Designing a minibinder against bacterial MsrA

The target is bacterial peptide methionine sulfoxide reductase MsrA, an enzyme that repairs oxidized methionine. All structures and effects described here come from computational prediction, not experiment.

Target sequence: MCASSSSNTGIKKAGSASSAQHNSTSKKVGKAPKKQLAKTPSSIPDDATLKAKGLKRATFAAGCFWCIQPPFDKLPGVVYTFVGYAGGKKKNPTYREVAYGKTTHLESIHVIYDPKKVSYKRILEVFWTNIDPTDPKGQFVDKGPHYRSAIFYYGQQQRQLAEASKKQIASSKRFSRPIVTMIRKAGPFYMDKTYHQKYYISHPYRYKRYRRGSGRDAFIQRHWVSPVFRIK

Starting 80-residue binder: MYELNENNKKLFEKFYKYAKKLAKKYGFSEKIAYLAALHAVLAISGIPPPEGIEEADYEEEKEIDKLFEEMMNYYNKYYV

Folding the sequences together gives this model.
Amino acid sequence: MCASSSSNTGIKKAGSASSAQHNSTSKKVGKAPKKQLAKTPSSIPDDATLKAKGLKRATFAAGCFWCIQPPFDKLPGVVYTFVGYAGGKKKNPTYREVAYGKTTHLESIHVIYDPKKVSYKRILEVFWTNIDPTDPKGQFVDKGPHYRSAIFYYGQQQRQLAEASKKQIASSKRFSRPIVTMIRKAGPFYMDKTYHQKYYISHPYRYKRYRRGSGRDAFIQRHWVSPVFRIK
Amino acid sequence: MYELNENNKKLFEKFYKYAKKLAKKYGFSEKIAYLAALHAVLAISGIPPPEGIEEADYEEEKEIDKLFEEMMNYYNKYYV
Repeated sequence: MCASSSSNTGIKKAGSASSAQHNSTSKKVGKAPKKQLAKTPSSIPDDATLKAKGLKRATFAAGCFWCIQPPFDKLPGVVYTFVGYAGGKKKNPTYREVAYGKTTHLESIHVIYDPKKVSYKRILEVFWTNIDPTDPKGQFVDKGPHYRSAIFYYGQQQRQLAEASKKQIASSKRFSRPIVTMIRKAGPFYMDKTYHQKYYISHPYRYKRYRRGSGRDAFIQRHWVSPVFRIK
Repeated sequence: MYELNENNKKLFEKFYKYAKKLAKKYGFSEKIAYLAALHAVLAISGIPPPEGIEEADYEEEKEIDKLFEEMMNYYNKYYV
């Protein structure tokens, strides 16, 4: 039985991975205005709303969804992000059902973006460079089928870009094992409770401890940064 | 509240005993020792902190981090 958060004292400065150092150096140095983080409204806009505003969707499973929300929130052109569940058949799965393997859903992020400001290709780069694409059993220390990586595409253009990027990574010699990230047609996405949204902001100390123990940052440095990965 | 499996319960008991010793040394409460040991086991085991874990204020979080880092060092010394 999960209680809702009882305190807002867990909300600290926006920021994730290296943010503590950047925060200490960012005051009064004459930099450009700070970019706004993507928002997480209480509900996901429907297709008619997105079409009217010229916005698009992307959905990914990248292991623990707490760890993947920050890089998308910080990507200019991303308007909204939501963490939750995708890829399973049961409607409205609960956290416990997914965590205990009672459904086939994956922990996922739903990204609403402005295609005039950021391309799907750039969004794919953020996805790929934050995962271990060779792990068939989960992501880092998070083991279980609901932690597997996947791209859920909306339409043929997204499918083609996702498939091409996977082939590029497979041929790049960055990894000695097969690329096992799934590419599937997008179905429904189910937003999780407020407790899980922007966890890195609401519980920055708990987030940092968990992230430190996961091995994700070390993997990113070893495999995605030297040399830096770019989708053609 | 989150339920630990048998191996993680045993690890927690060892960590909590050590964390209580450190907390007494530094003048921290048993709450800090409990939370530091819990968060270390969760991090080592790849278990996201569940909803319902007792809240801590800013000063308490700093104390937890001090013990948490000692727990992670202890784990690396004796279990790796």

The binder's loop lies across the target's Trp66, Tyr195, Arg206 and Tyr210. His39, in binder helix 2, rests against target Arg206 and Arg209, while helix 3 meets Tyr205 and forms salt bridges with Arg209 and Arg212. Each design modifies the working design, meaning the strongest so far, and is compared with it. Substitutions always refer to the binder.

1. With M1I and E54R, predicted binding is much weaker. Met1 has no stable target contact, while the loop's Glu54 hydrogen-bonds through its backbone to target Arg206. The variant cannot be placed reliably, so repulsion between the arginines is only a possible cause. The starting sequence remains the working design.

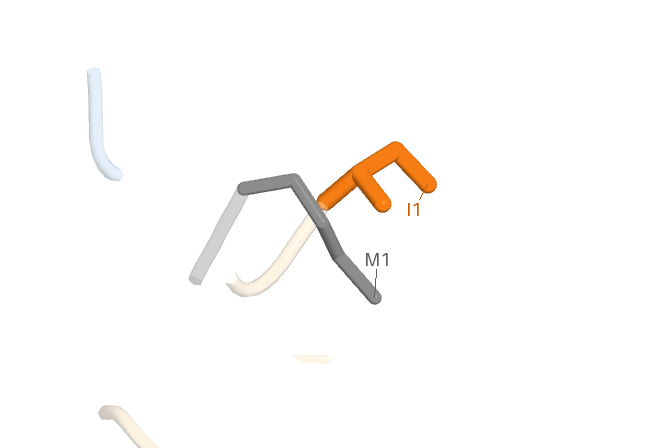
M1I overlaid on the earlier pose, with no target residue near enough to draw; close-ups show old side chains gray, new ones orange and target residues blue. In every panel, a dashed line is a polar contact in that particular model; the text counts only contacts that most of the models share.

2. I53L with Y58E is predicted to improve binding. The loop's Leu53 keeps isoleucine's packing and backbone hydrogen bond with target Arg206, and Glu58 in helix 3 still meets Tyr205. The binder repositions, losing backbone bonds from Pro49 and Pro50 to target Tyr195. These contacts do not explain the gain, but both substitutions carry forward.

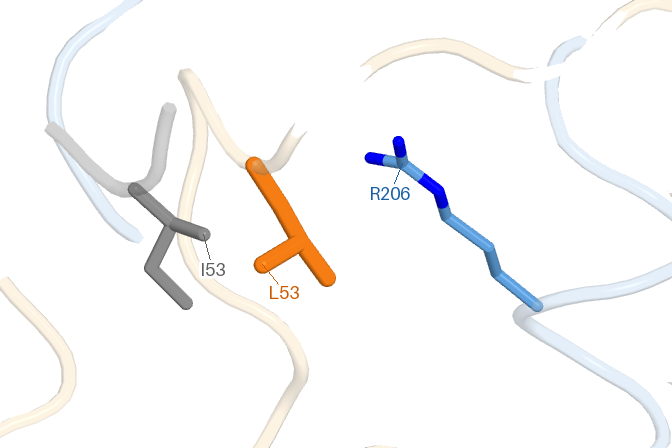
I53L beside target Arg206.

3. Predicted affinity increases with P48K and E54Y, and both are kept. Pro48 touches the target's Trp66, Tyr210 and N-terminus. As the binder resettles, Lys48 reaches among target Phe65, Trp66, Tyr95 and Tyr210, forming a salt bridge with Glu107 and a hydrogen bond with Tyr147. Lysine's long, charge-tipped chain plausibly suits this aromatic pocket with its acidic partner. Tyr54 retains the backbone bond to Arg206, and its share of the gain is unknown.

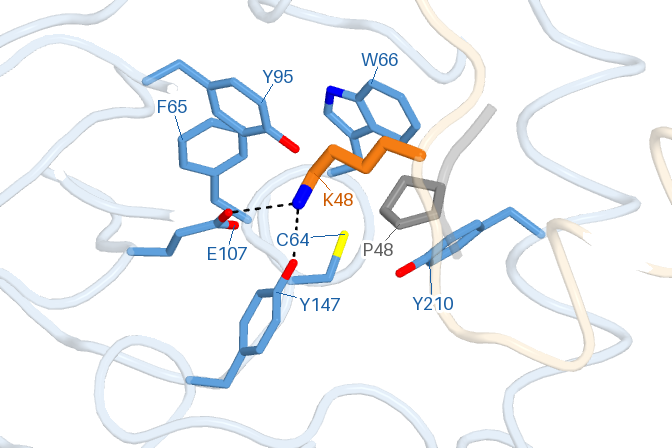
P48K among target Cys64, Phe65, Trp66, Tyr95, Glu107, Tyr147 and Tyr210.

4. The pair K48W and P49W underperforms badly in silico, and is dropped. No dependable binding arrangement emerges. Tryptophan cannot reproduce Lys48's salt bridge to target Glu107, and another bulky ring may crowd the spot where Pro49 lies against Trp66.

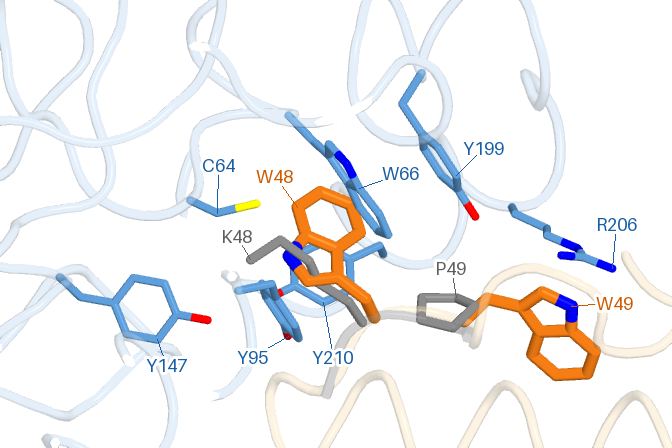
K48W and P49W overlaid on the earlier pose, near target Cys64, Trp66, Tyr95, Tyr147, Tyr199, Arg206 and Tyr210.

5. H39E and N76E give stronger predicted binding and join the working design. His39 rests against target Arg206 and Arg209, whereas Glu39 forms a salt bridge with Arg209. In helix 3, position 76 goes from no lasting contact to a salt bridge with target Arg212. Both acids complement this basic surface, a likely reason for the gain.

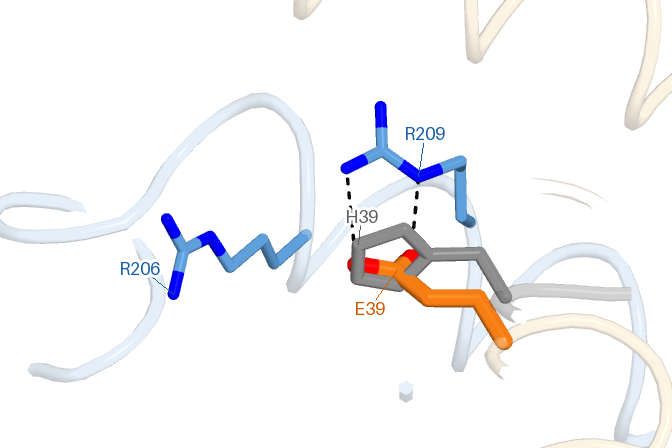
H39E beside target Arg206 and Arg209.

6. E51P plus E61D is predicted to impair binding severely. In the working design, the loop's Glu51 pairs with target Lys193 and makes a backbone bond to Tyr195, while Glu61 in helix 3 bridges to Arg206 and Arg209. The variant's placement is too uncertain to interpret, though proline could distort the loop and aspartate could fall short. Neither is kept.

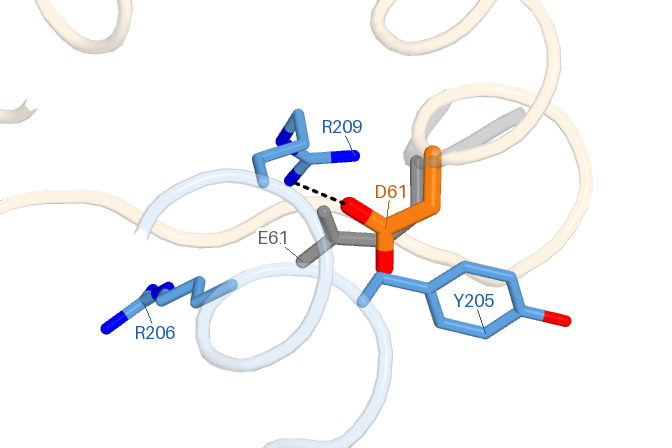
E61D near target Tyr205, Arg206 and Arg209.

7. Predicted affinity decreases with E51L and E55W, so both are discarded. Leu51 still leans against target Tyr195 but loses the backbone bond to it and the Lys193 salt bridge. Binder Pro50 also loses its bond to Tyr195. Position 55 only grazes Arg206 before and after, which points tentatively to position 51.

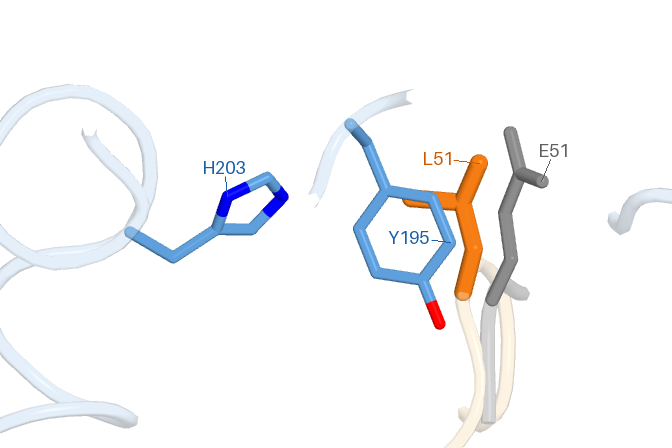
E51L near target Tyr195 and His203, with the old binder overlaid on the new pose.

8. With I47W and E55D, predicted binding is far weaker, and the working design stays. Ile47 brushes target Tyr210, but Trp47 meets the target's Met1 and Ser5 instead, and Asp55 loses the faint Arg206 contact. The binder moves, giving up contacts from Ala43 to Tyr210, Pro50 to Tyr195 and Met72 to Arg212. The large ring may be displacing the loop.

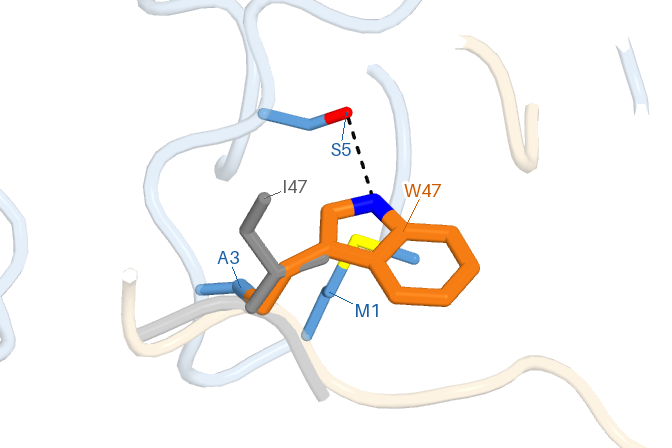
I47W near target Met1, Ala3 and Ser5, with the old binder overlaid on the new pose.

9. L42N with D65N underperforms by a wide margin in silico and is set aside. Position 42, in helix 2, stays at the fringe of target Tyr210. In helix 3, Asp65's salt bridge to Arg209 becomes a neutral hydrogen bond, and binder residues 50 and 51 lose their backbone bonds to Tyr195. The missing charge is a plausible cause, though losing leucine could also disturb the binder's own packing.

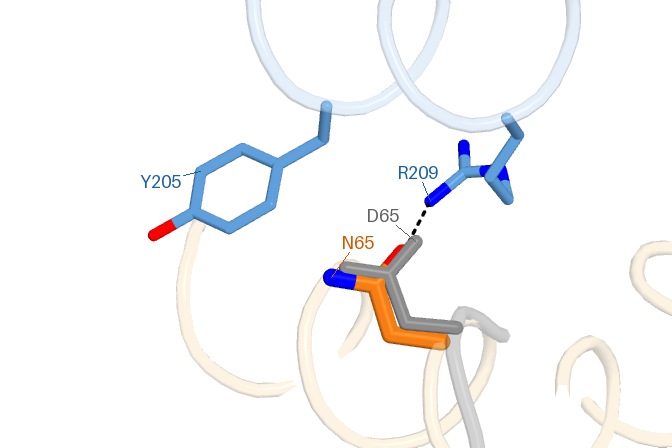
D65N beside target Tyr205 and Arg209.

10. K9R and Y54P are predicted to improve binding, and both are adopted. Position 9, in helix 1, has no persistent target contact either way. Pro54 gives up tyrosine's side-chain contacts with target Arg206 and Arg209 but keeps the backbone bond to Arg206. Binder Glu39 gains a salt bridge to Arg206, perhaps because removing the ring makes room, while Lys48 loses its bond to Tyr147.

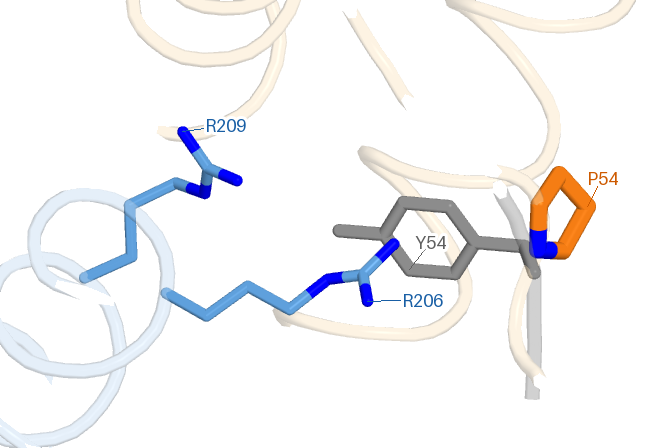
Y54P near target Arg206 and Arg209.

11. Predicted affinity increases with L42M and P54L, which enter the working design. Met42 skims target Tyr210 as leucine does, and Leu54 keeps the backbone bond to Arg206. The gains lie elsewhere: binder Lys48 bonds to Tyr147 again, Leu53 regains a backbone bond to Arg206, and Met72 meets Arg212. A subtle adjustment of fit seems likely, with neither substitution clearly responsible.

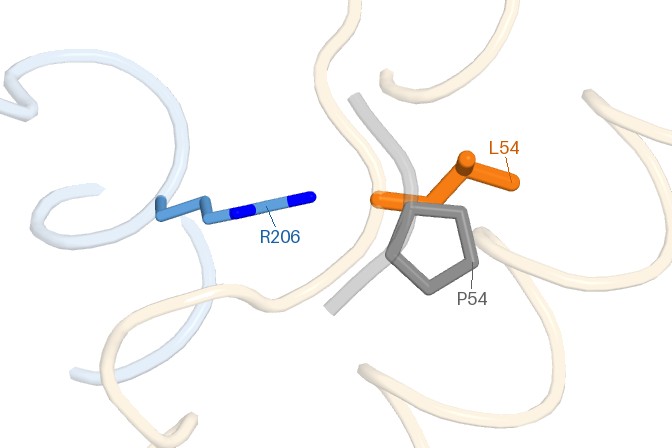
P54L beside target Arg206.

12. Combining E51L with L54Q makes predicted binding much weaker, so neither stays. Gln54 preserves the backbone bond to target Arg206. Leu51 touches Tyr195, but the backbone bonds from positions 50 and 51 to that residue disappear, as in design 7. The repetition suggests that leucine here unsettles the loop.

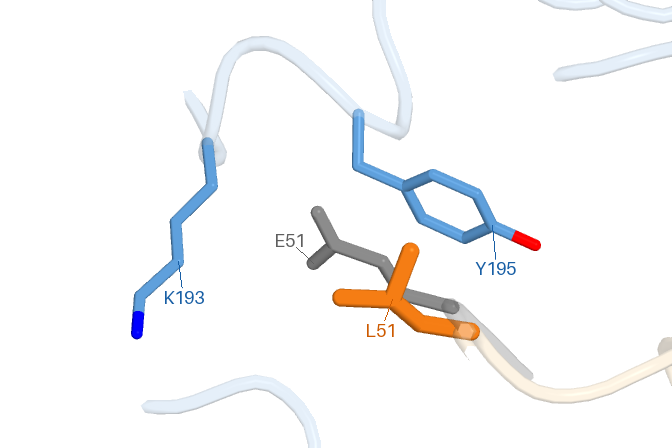
E51L near target Lys193 and Tyr195.

13. The E51V and L54I design underperforms in silico and is not retained. Ile54 maintains the backbone bond to target Arg206, while Val51 keeps its packing with Tyr195 but loses the backbone bond. Binder Glu3 also loses a salt bridge to target Arg96. Glutamate may hold this stretch of backbone in place better than a hydrophobic residue does.

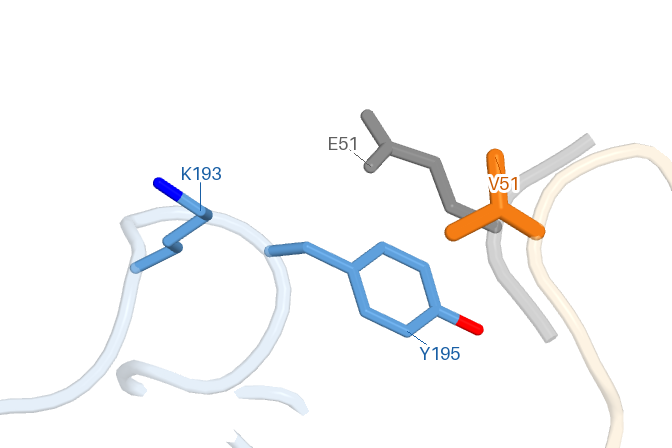
E51V near target Lys193 and Tyr195.

14. Predicted affinity decreases sharply with F68Y and E76P, and both are dropped. Phe68 lies against target Arg209 and Arg212, but Tyr68 keeps only Arg209. Pro76 forfeits the Arg212 salt bridge and probably disrupts helix 3. The binder shifts, and its Glu3 leaves target Arg96 and Tyr100.

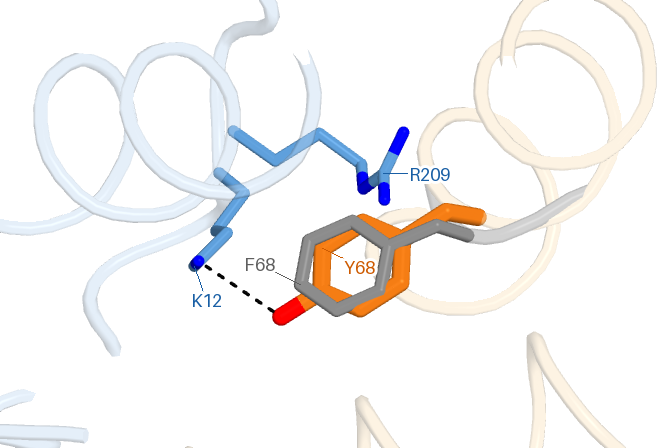
F68Y near target Lys12 and Arg209, with the old binder overlaid on the new pose.

15. M72K together with E76D is predicted to impair binding, leaving the working design unchanged. Met72 covers target Arg212 and Gly213, and Glu76 pairs with Arg212. Neither replacement holds a stable contact, and the binder moves. Lysine may be repelled by the arginine, and aspartate may be too short to reach it.

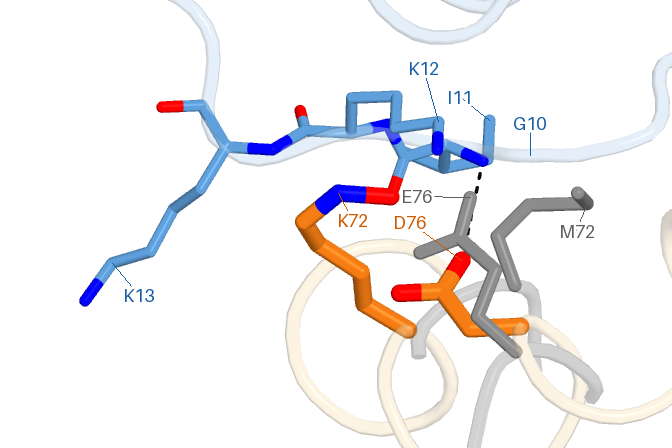
M72K and E76D near target Gly10, Ile11, Lys12 and Lys13, with the old binder overlaid on the new pose.

16. For L53Y and E61Y, predicted binding is far weaker, and neither is adopted. Leu53 normally sits against target Arg206, while Glu61 meets Tyr205 and pairs with Arg209. The variant has no trustworthy placement, so crowding and the lost negative charge are only candidate explanations.

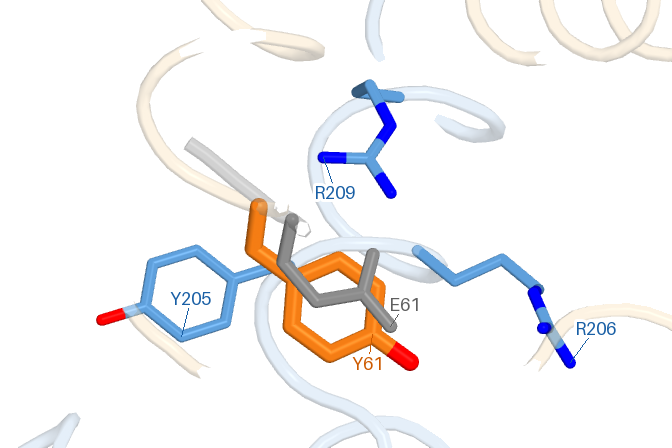
E61Y near target Tyr205, Arg206 and Arg209.

Design 11 is the best overall, with a confidently modelled interface and much stronger predicted binding than the start. It carries K9R, H39E, L42M, P48K, I53L, E54L, Y58E and N76E.

Final sequence: MYELNENNRKLFEKFYKYAKKLAKKYGFSEKIAYLAALEAVMAISGIKPPEGLLEADEEEEKEIDKLFEEMMNYYEKYYV

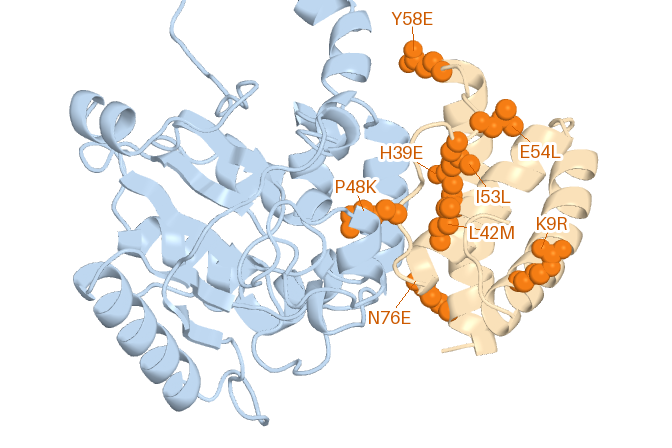
The final complex, with the target pale blue, the binder pale orange and side chains that differ from the start as orange spheres.

Because substitutions come in pairs, individual preferences are inferences. The predictions favor a binder that fills the target's aromatic pocket and complements its arginine-rich helix. Lysine at binder position 48 suits the pocket, passing Phe65, Trp66 and Tyr95 to reach Glu107. Beside it, Pro49, Pro50 and Glu51 present their backbone to target Tyr195. Leucines at 53 and 54 bond to Arg206 through the backbone, a contact that survives several different side chains at 54.

Along the target's basic helix, the predictions favor binder acids: Glu39 for Arg206 and Arg209, Glu61 and Asp65 for Arg209, and Glu69 and Glu76 for Arg212. Binder Ile64, Phe68 and Met72 add nonpolar packing against those arginines, with Glu58 meeting Tyr205 and Glu3 reaching Arg96. The changes to avoid, on these predictions, are tryptophan at 47 to 49, proline or hydrophobic replacements at 51, shortening or neutralizing the acids at 61, 65 and 76, and placing positive charge opposite the arginines.